# Design review: a minibinder against a bacterial DUF3088 protein

The target was a bacterial DUF3088 domain-containing protein, possibly a single domain of it. Its site comprised a short, largely nonpolar helix, the proline-rich loop before it, and neighbouring strands and loops bearing several charged residues.

Target sequence: MEKDTLFLLKPDFQDPGKDTRYFCPACAYVEGFLAYYPRVRHSIQVSYVDYPRPRPAIVALLGEAQQGCPVLLLAEGSPTAGIEGVREHGRYRFIDNEVAISRYLAARYGAGVPH

The binder had 66 residues and presented two helices to this site.

Starting sequence: SDDADLSNEEMVAFQMRVMRQYRQFMRRQNGDGAEAEIQRDLRFAMRIVKKVLADRIERRAAQAQQ

In silico complex, binder last:
């Protein structure tokens, strides 16, 4: 991937056969960060995926076990030395926690760090 | 990490199965009226699979040269 890629769940999803609509609070956390810092949003690729599993794009990159959102897929040249929360699947490196994602993006692209 | 053990052909077959499962599920949940969105998402997923396959081929060729 040429850019860091953030996968987020599309909001207003439902469980099968149920009427209640939900959003992912962890995804909303990172969305709020990007809304505060549009320059960061424009520096990365944001991809929205549907709630139900399987999530084909994530499976292709990170395998069936790592389909959670939010997840930040690091571009090949992205720094990882000394960064907490970086995980690996094959050659791909990723961060799968909304606070860790926001900290990484703040440090890499120059934005406010989560308090 | 288990997909690192697959051949490129096995990886593609696995990813095709995943995309088929997604299509079947989304059609059942949203009906045929969502077909345009489903196809757009499948085209995106296919682009990712092609990228992953290209990366695997390149890396395996580089390893074979070492």
């Amino acid at each position: 991937m040429e850019k860091d890629t953030l996968f987020l769940l599309k909001p207003d999803f439902q469980d099968p056969g149920k009427d209640t609509r939900y959003f992912c609070p962890a995804c909303a956390y990172v969305e709020g960060f990007l809304a505060y810092y549009p320059r960061v949003r424009h520096s990365i690729q944001v991809s929205y995926v549907d709630y139900p599993r399987p999530r084909p794009a994530i499976v292709a990159l990170l395998g069936e076990a790592q389909q959670g959102c939010p997840v930040l897929l690091l571009a090949e040249g992205s720094p990882t030395a000394g960064i907490e929360g970086v995980r690996e699947h094959g050659r791909y490196r990723f961060i799968d926690n909304e606070v860790a994602i926001s900290r990484y993006l703040a440090a890499r692209y120059g934005a406010g760090v989560p308090h | 990490s288990d997909d690192a053990d697959l051949s490129n052909e096995e990886m593609v077959a696995f990813q095709m199965r995943v995309m088929r499962q997604y299509r079947q599920f989304m059609r059942r949940q949203n009906g045929d009226g969502a077909e345009a969105e489903i196809q757009r998402d499948l085209r995106f997923a296919m682009r990712i699979v092609k990228k992953v396959l290209a990366d695997r081929i390149e890396r395996r060729a580089a390893q074979a040269q070492q």

All structures and outcomes described here were predicted by a model, and none was measured. Each mutant was compared with the template, meaning the best design up to that point. Residues belong to the binder unless identified as the target's.

## The N-terminus and the face of helix 2

The first mutant changed Ser1, a loop residue with no stable target contact, to Met. Predicted affinity was essentially unchanged, and the starting design remained the template. Methionine found no lasting partner either.

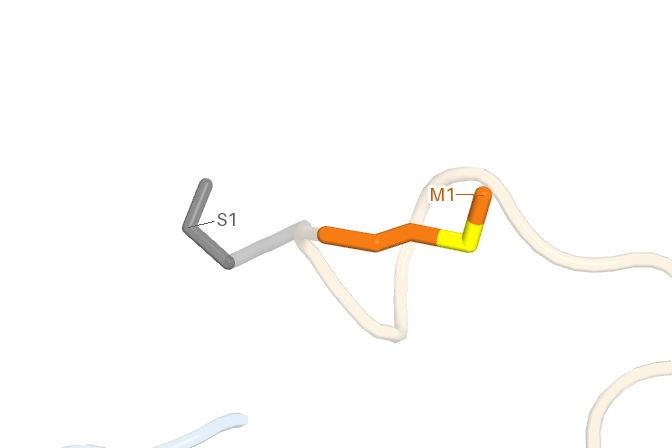
Ser1 to Met, overlaid with the old side chain in gray and the new in orange; target residues, otherwise blue, are too distant to appear. The close-ups each come from a single predicted structure, whose polar contacts are dashed; some don't hold up in repeat predictions, and the text doesn't count them.

Ile48, which rested against target Met1, Ala57 and Leu61, was changed to Trp. Predicted affinity decreased sharply. The model could not place the binder reliably, suggesting that the indole was too large for this nonpolar patch.

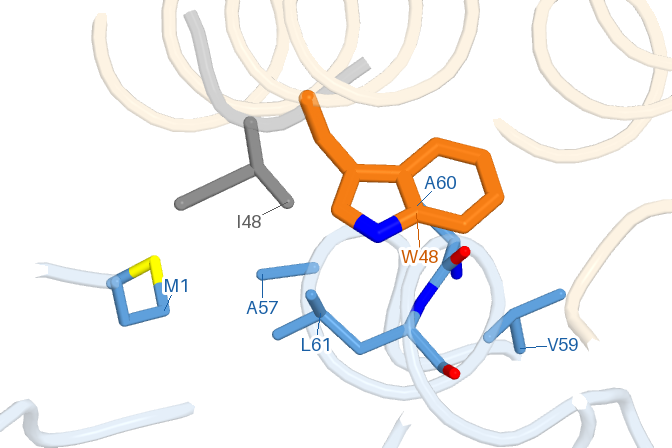
Ile48 to Trp, laid onto the template pose, with target Met1, Ala57, Ala60 and Leu61.

Ile48 to Arg altered the same contacts. This mutant was far less likely to bind, by the model, and also lacked a dependable pose. The patch probably accommodated a long, charged side chain no better than a bulky ring, and Ile48 stayed.

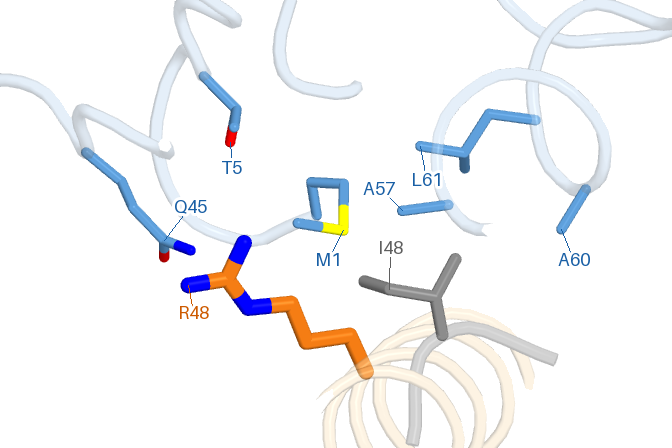
Ile48 to Arg, laid onto the template pose, with target Met1, Ala57 and Leu61.

Asp41 to Gln replaced a residue that formed a salt bridge with target Lys10 but lay close to target Asp50. Predicted affinity increased greatly, and the mutant became the template. Gln41 hydrogen-bonded to the backbone of target Tyr48. That bond and the relief of charge repulsion probably outweighed the lost salt bridge.

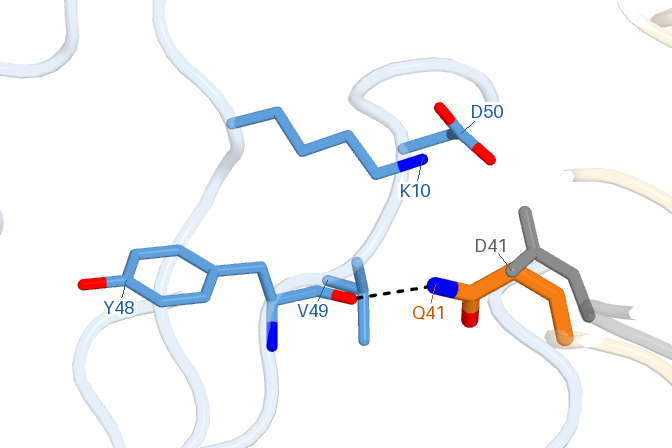
Asp41 to Gln, with target Lys10, Tyr48, Val49 and Asp50.

Asp55, which touched target Arg91 and hydrogen-bonded to target Tyr92 near target Glu76, was changed to Trp. Predicted affinity decreased, so Asp55 was kept. The ring lay against target Gly90 and Arg91, apparently a poor exchange for the hydrogen bond and a negative charge beside arginine.

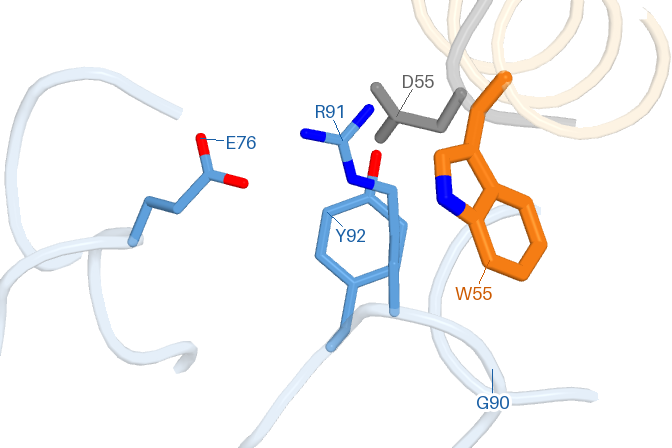
Asp55 to Trp, with target Glu76, Gly90, Arg91 and Tyr92.

## Around target Asp50

On helix 1, Tyr22 to Ala removed a side chain that hydrogen-bonded to target Asp50 and leaned on both it and target Pro56. The model rated this mutant much less likely to bind. No reliable pose emerged, consistent with the tyrosine anchoring this helix.

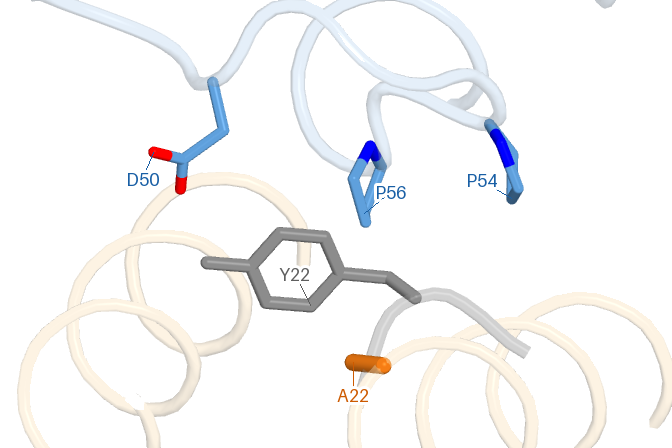
Tyr22 to Ala, laid onto the template pose, with target Asp50, Pro54 and Pro56.

One mutant combined Met26 to Arg, Gln41 to Glu and Lys51 to Glu. Met26 had touched target Asp50 and Pro52, Gln41 had bonded to the target Tyr48 backbone, and Lys51 had paired with target Glu76. Predicted affinity decreased steeply, and none was kept. Arg26 formed a salt bridge with target Asp50, but both new glutamates only grazed the target. The lost interactions and the return of an acid at position 41 may have contributed, though no substitution was isolated.

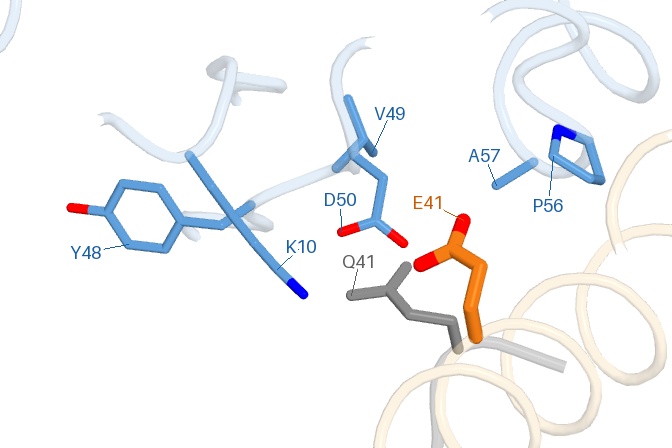
Gln41 to Glu in the combined mutant, with target Lys10, Tyr48, Val49 and Asp50.

Glu37 to Gln neutralized a salt-bridge partner of target Lys10. By the model, binding was about as likely as before, and the template stood. Gln37 hydrogen-bonded to target Asp50 instead, seemingly an even trade.

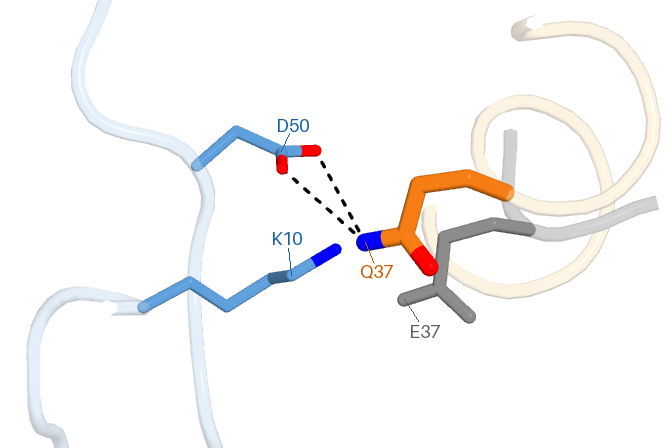
Glu37 to Gln, with target Lys10 and Asp50.

## The target's short helix and proline-rich loop

Ala45, which sat against target Pro56, became Tyr. A large decrease in predicted affinity followed. Although tyrosine reached target Ala57 as well as Pro56, its bulk probably disturbed the close approach of helix 2.

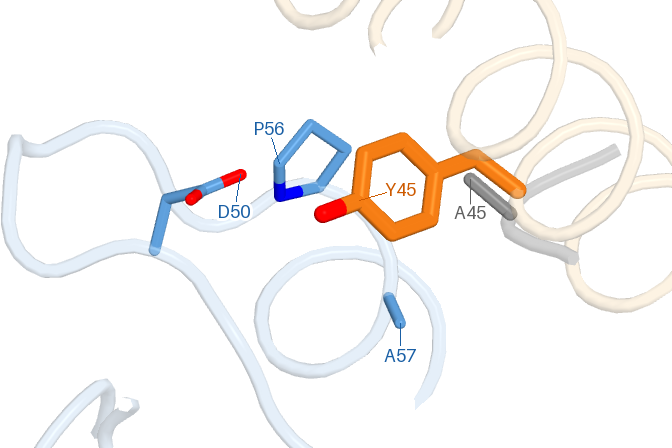
Ala45 to Tyr, with target Asp50, Pro56 and Ala57.

Val52 to Ser put a small polar group where valine had touched target Tyr92. The mutant was far less likely to bind, by the model. Serine made no persistent contact, and Asp55 lost its hydrogen bond to target Tyr92, suggesting that valine helped seat this stretch of helix.

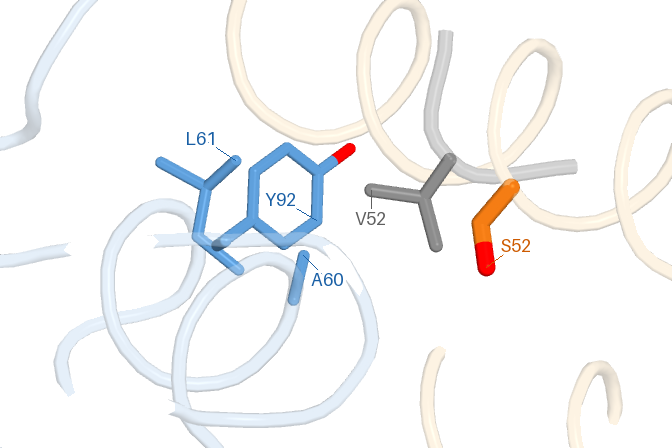
Val52 to Ser, with target Ala60, Leu61 and Tyr92.

Phe14 to Tyr, Tyr22 to His and Phe25 to Tyr came together. On the target, the old rings had contacted Val59 and Glu64, Asp50 and Pro56, and Pro16 and Pro52, respectively. Predicted affinity decreased, leaving the template in place. Tyr14 added a hydrogen bond to target Glu64 and His22 one to the target Pro54 backbone, while Tyr25 lost target Pro16. The new bonds may not have repaid the cost of burying polar groups, but the individual effects could not be separated.

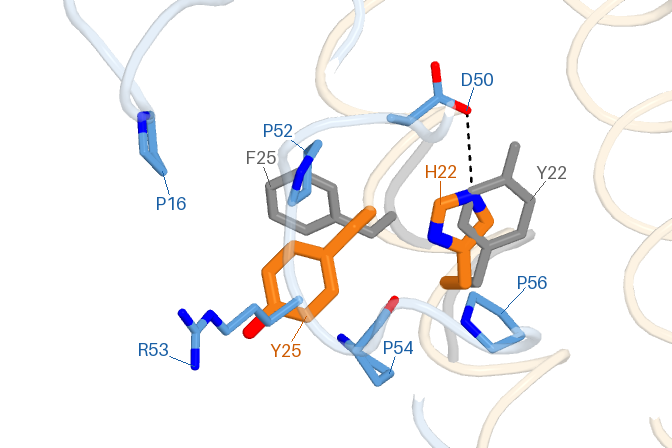
Tyr22 to His and Phe25 to Tyr, with target Pro16, Asp50, Pro52, Pro54 and Pro56.

Ala45 to Ile revisited the position facing target Pro56. Predicted affinity decreased greatly. Isoleucine kept that contact, but Met19 lost target Pro56 and Phe44 lost target Ala57. As with tyrosine, there seemed to be too little room.

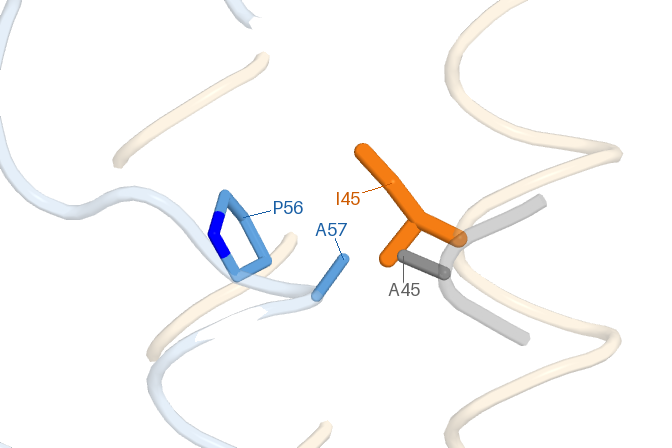
Ala45 to Ile, with target Pro56 and Ala57.

Gln29, which only brushed target Gln14 and Pro52, was changed to Ser. The model judged binding much less likely and gave no trustworthy pose. Such faint contacts did not explain so large an effect.

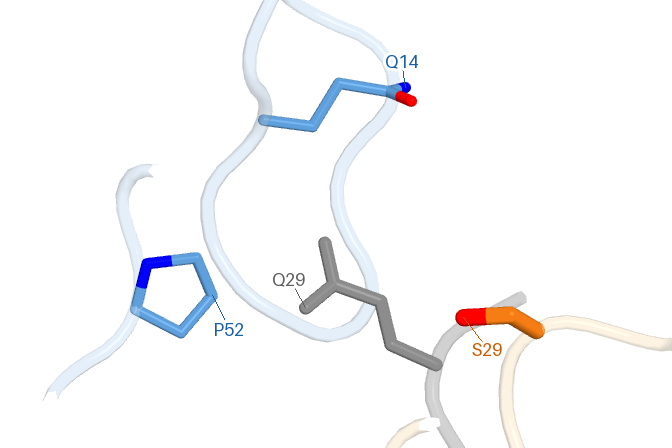
Gln29 to Ser, laid onto the template pose, with target Gln14 and Pro52.

Gln15 to Phe replaced a polar residue lying against target Ala60. Predicted affinity decreased, and the template still carried only Asp41 to Gln. Phenylalanine touched the same alanine, so the contacts offered no clear reason.

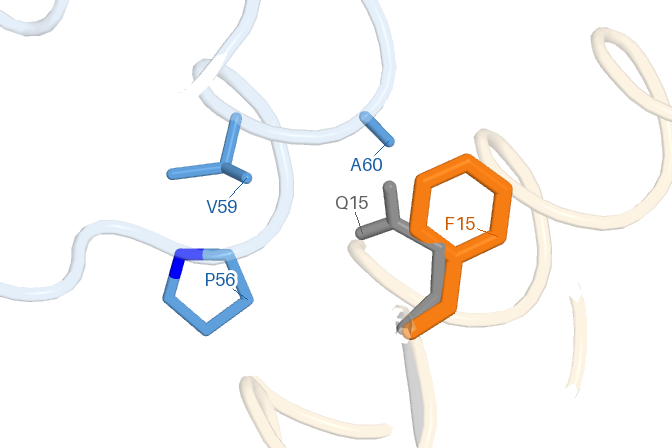
Gln15 to Phe, with target Pro56, Val59 and Ala60.

## The rim and centre of the interface

Another mutant joined Phe14 to Lys, Phe25 to Glu and Arg59 to Asp. Phe14 had touched target Val59 and Glu64, Phe25 had touched target Pro16 and Pro52, and Arg59 had no stable partner. Predicted affinity increased, and all three substitutions entered the template. Lys14 lay against target Glu64, Glu25 skimmed target Pro52, Arg53 and Pro54, and Asp59 formed a salt bridge with target Arg91. Each new charge was near an opposite one, a plausible explanation for the set, although none could be credited alone.

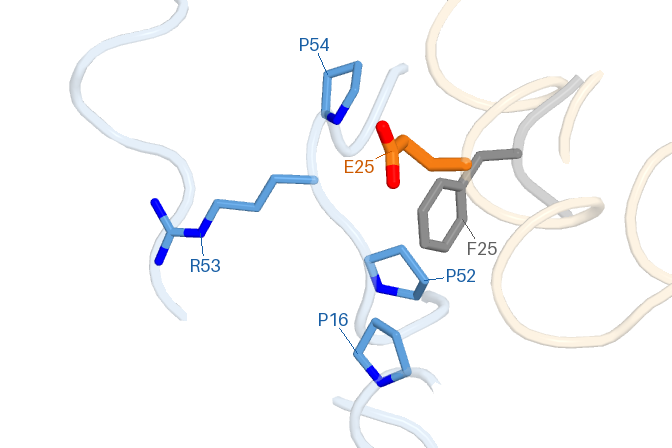
Phe25 to Glu in the combined mutant, with target Pro16, Pro52, Arg53 and Pro54.

Met11, which had no lasting target contact, was changed to Trp. This mutant was more likely to bind, by the model, and became the template. Trp11 reached target Ala60, probably extending the nonpolar interface, and Lys14 gained a salt bridge with target Glu64.

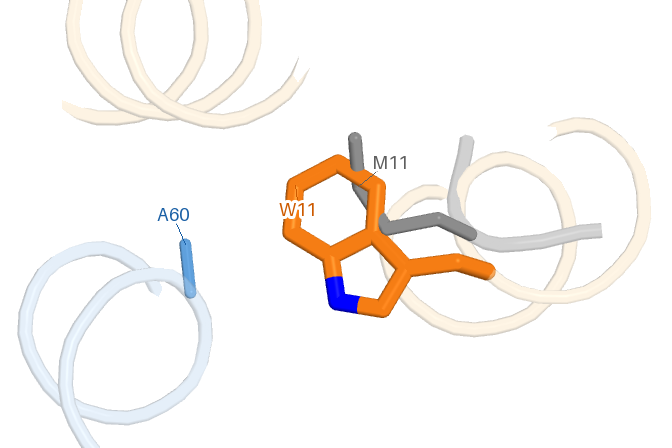
Met11 to Trp, with target Ala60.

Ala45 to Gly removed the methyl group that met target Pro56. Predicted affinity held about level, so alanine was retained. Glycine made no consistent contact, suggesting that small size mattered more here than the contact itself.

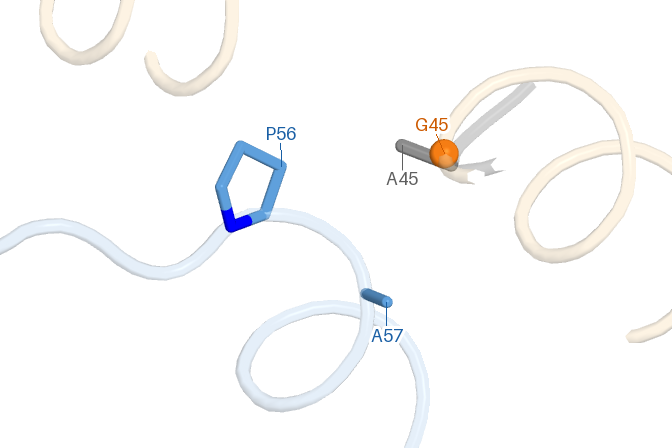
Ala45 to Gly, with target Pro56 and Ala57.

## The interface as a whole

The best design carried Met11 to Trp, Phe14 to Lys, Phe25 to Glu, Asp41 to Gln and Arg59 to Asp. Its predicted affinity was far higher than that of the starting design, and its interface was modelled with confidence.

Final sequence: SDDADLSNEEWVAKQMRVMRQYRQEMRRQNGDGAEAEIQRQLRFAMRIVKKVLADRIEDRAAQAQQ

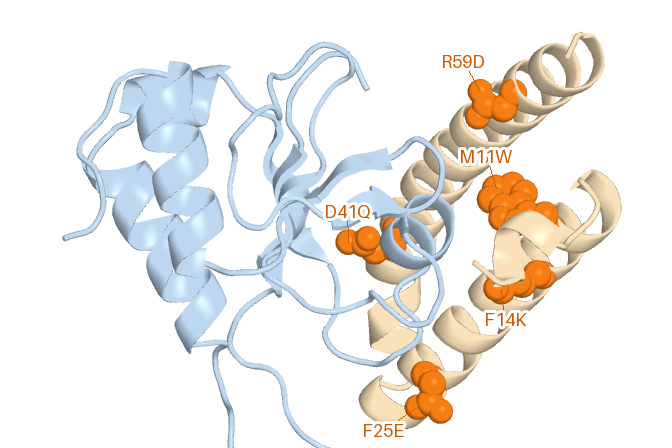
The final complex, with the target in pale blue, the binder in pale orange and side chains that differ from the start as orange spheres.

The predictions favored a closely fitted centre: Tyr22 against target Asp50 and Pro56, neutral Gln41 bonding to the target Tyr48 backbone, aliphatic Ile48 and Val52 near target Leu61, and Ala or Gly at position 45. Val18, Met19 and Phe44 added nonpolar contacts but were never varied. At the rim, the model preferred Trp11 on target Ala60, Asp55 beside target Arg91 and Tyr92, and, as a group, the complementary charges of Lys14, Glu25 and Asp59. It also preferred glutamine at positions 15 and 29 to the replacements tried, for unclear reasons.

The predictions argued against an acid at position 41, bulk at 45, a very large or charged residue at 48, a small polar residue at 52, and removal of the ring at 22.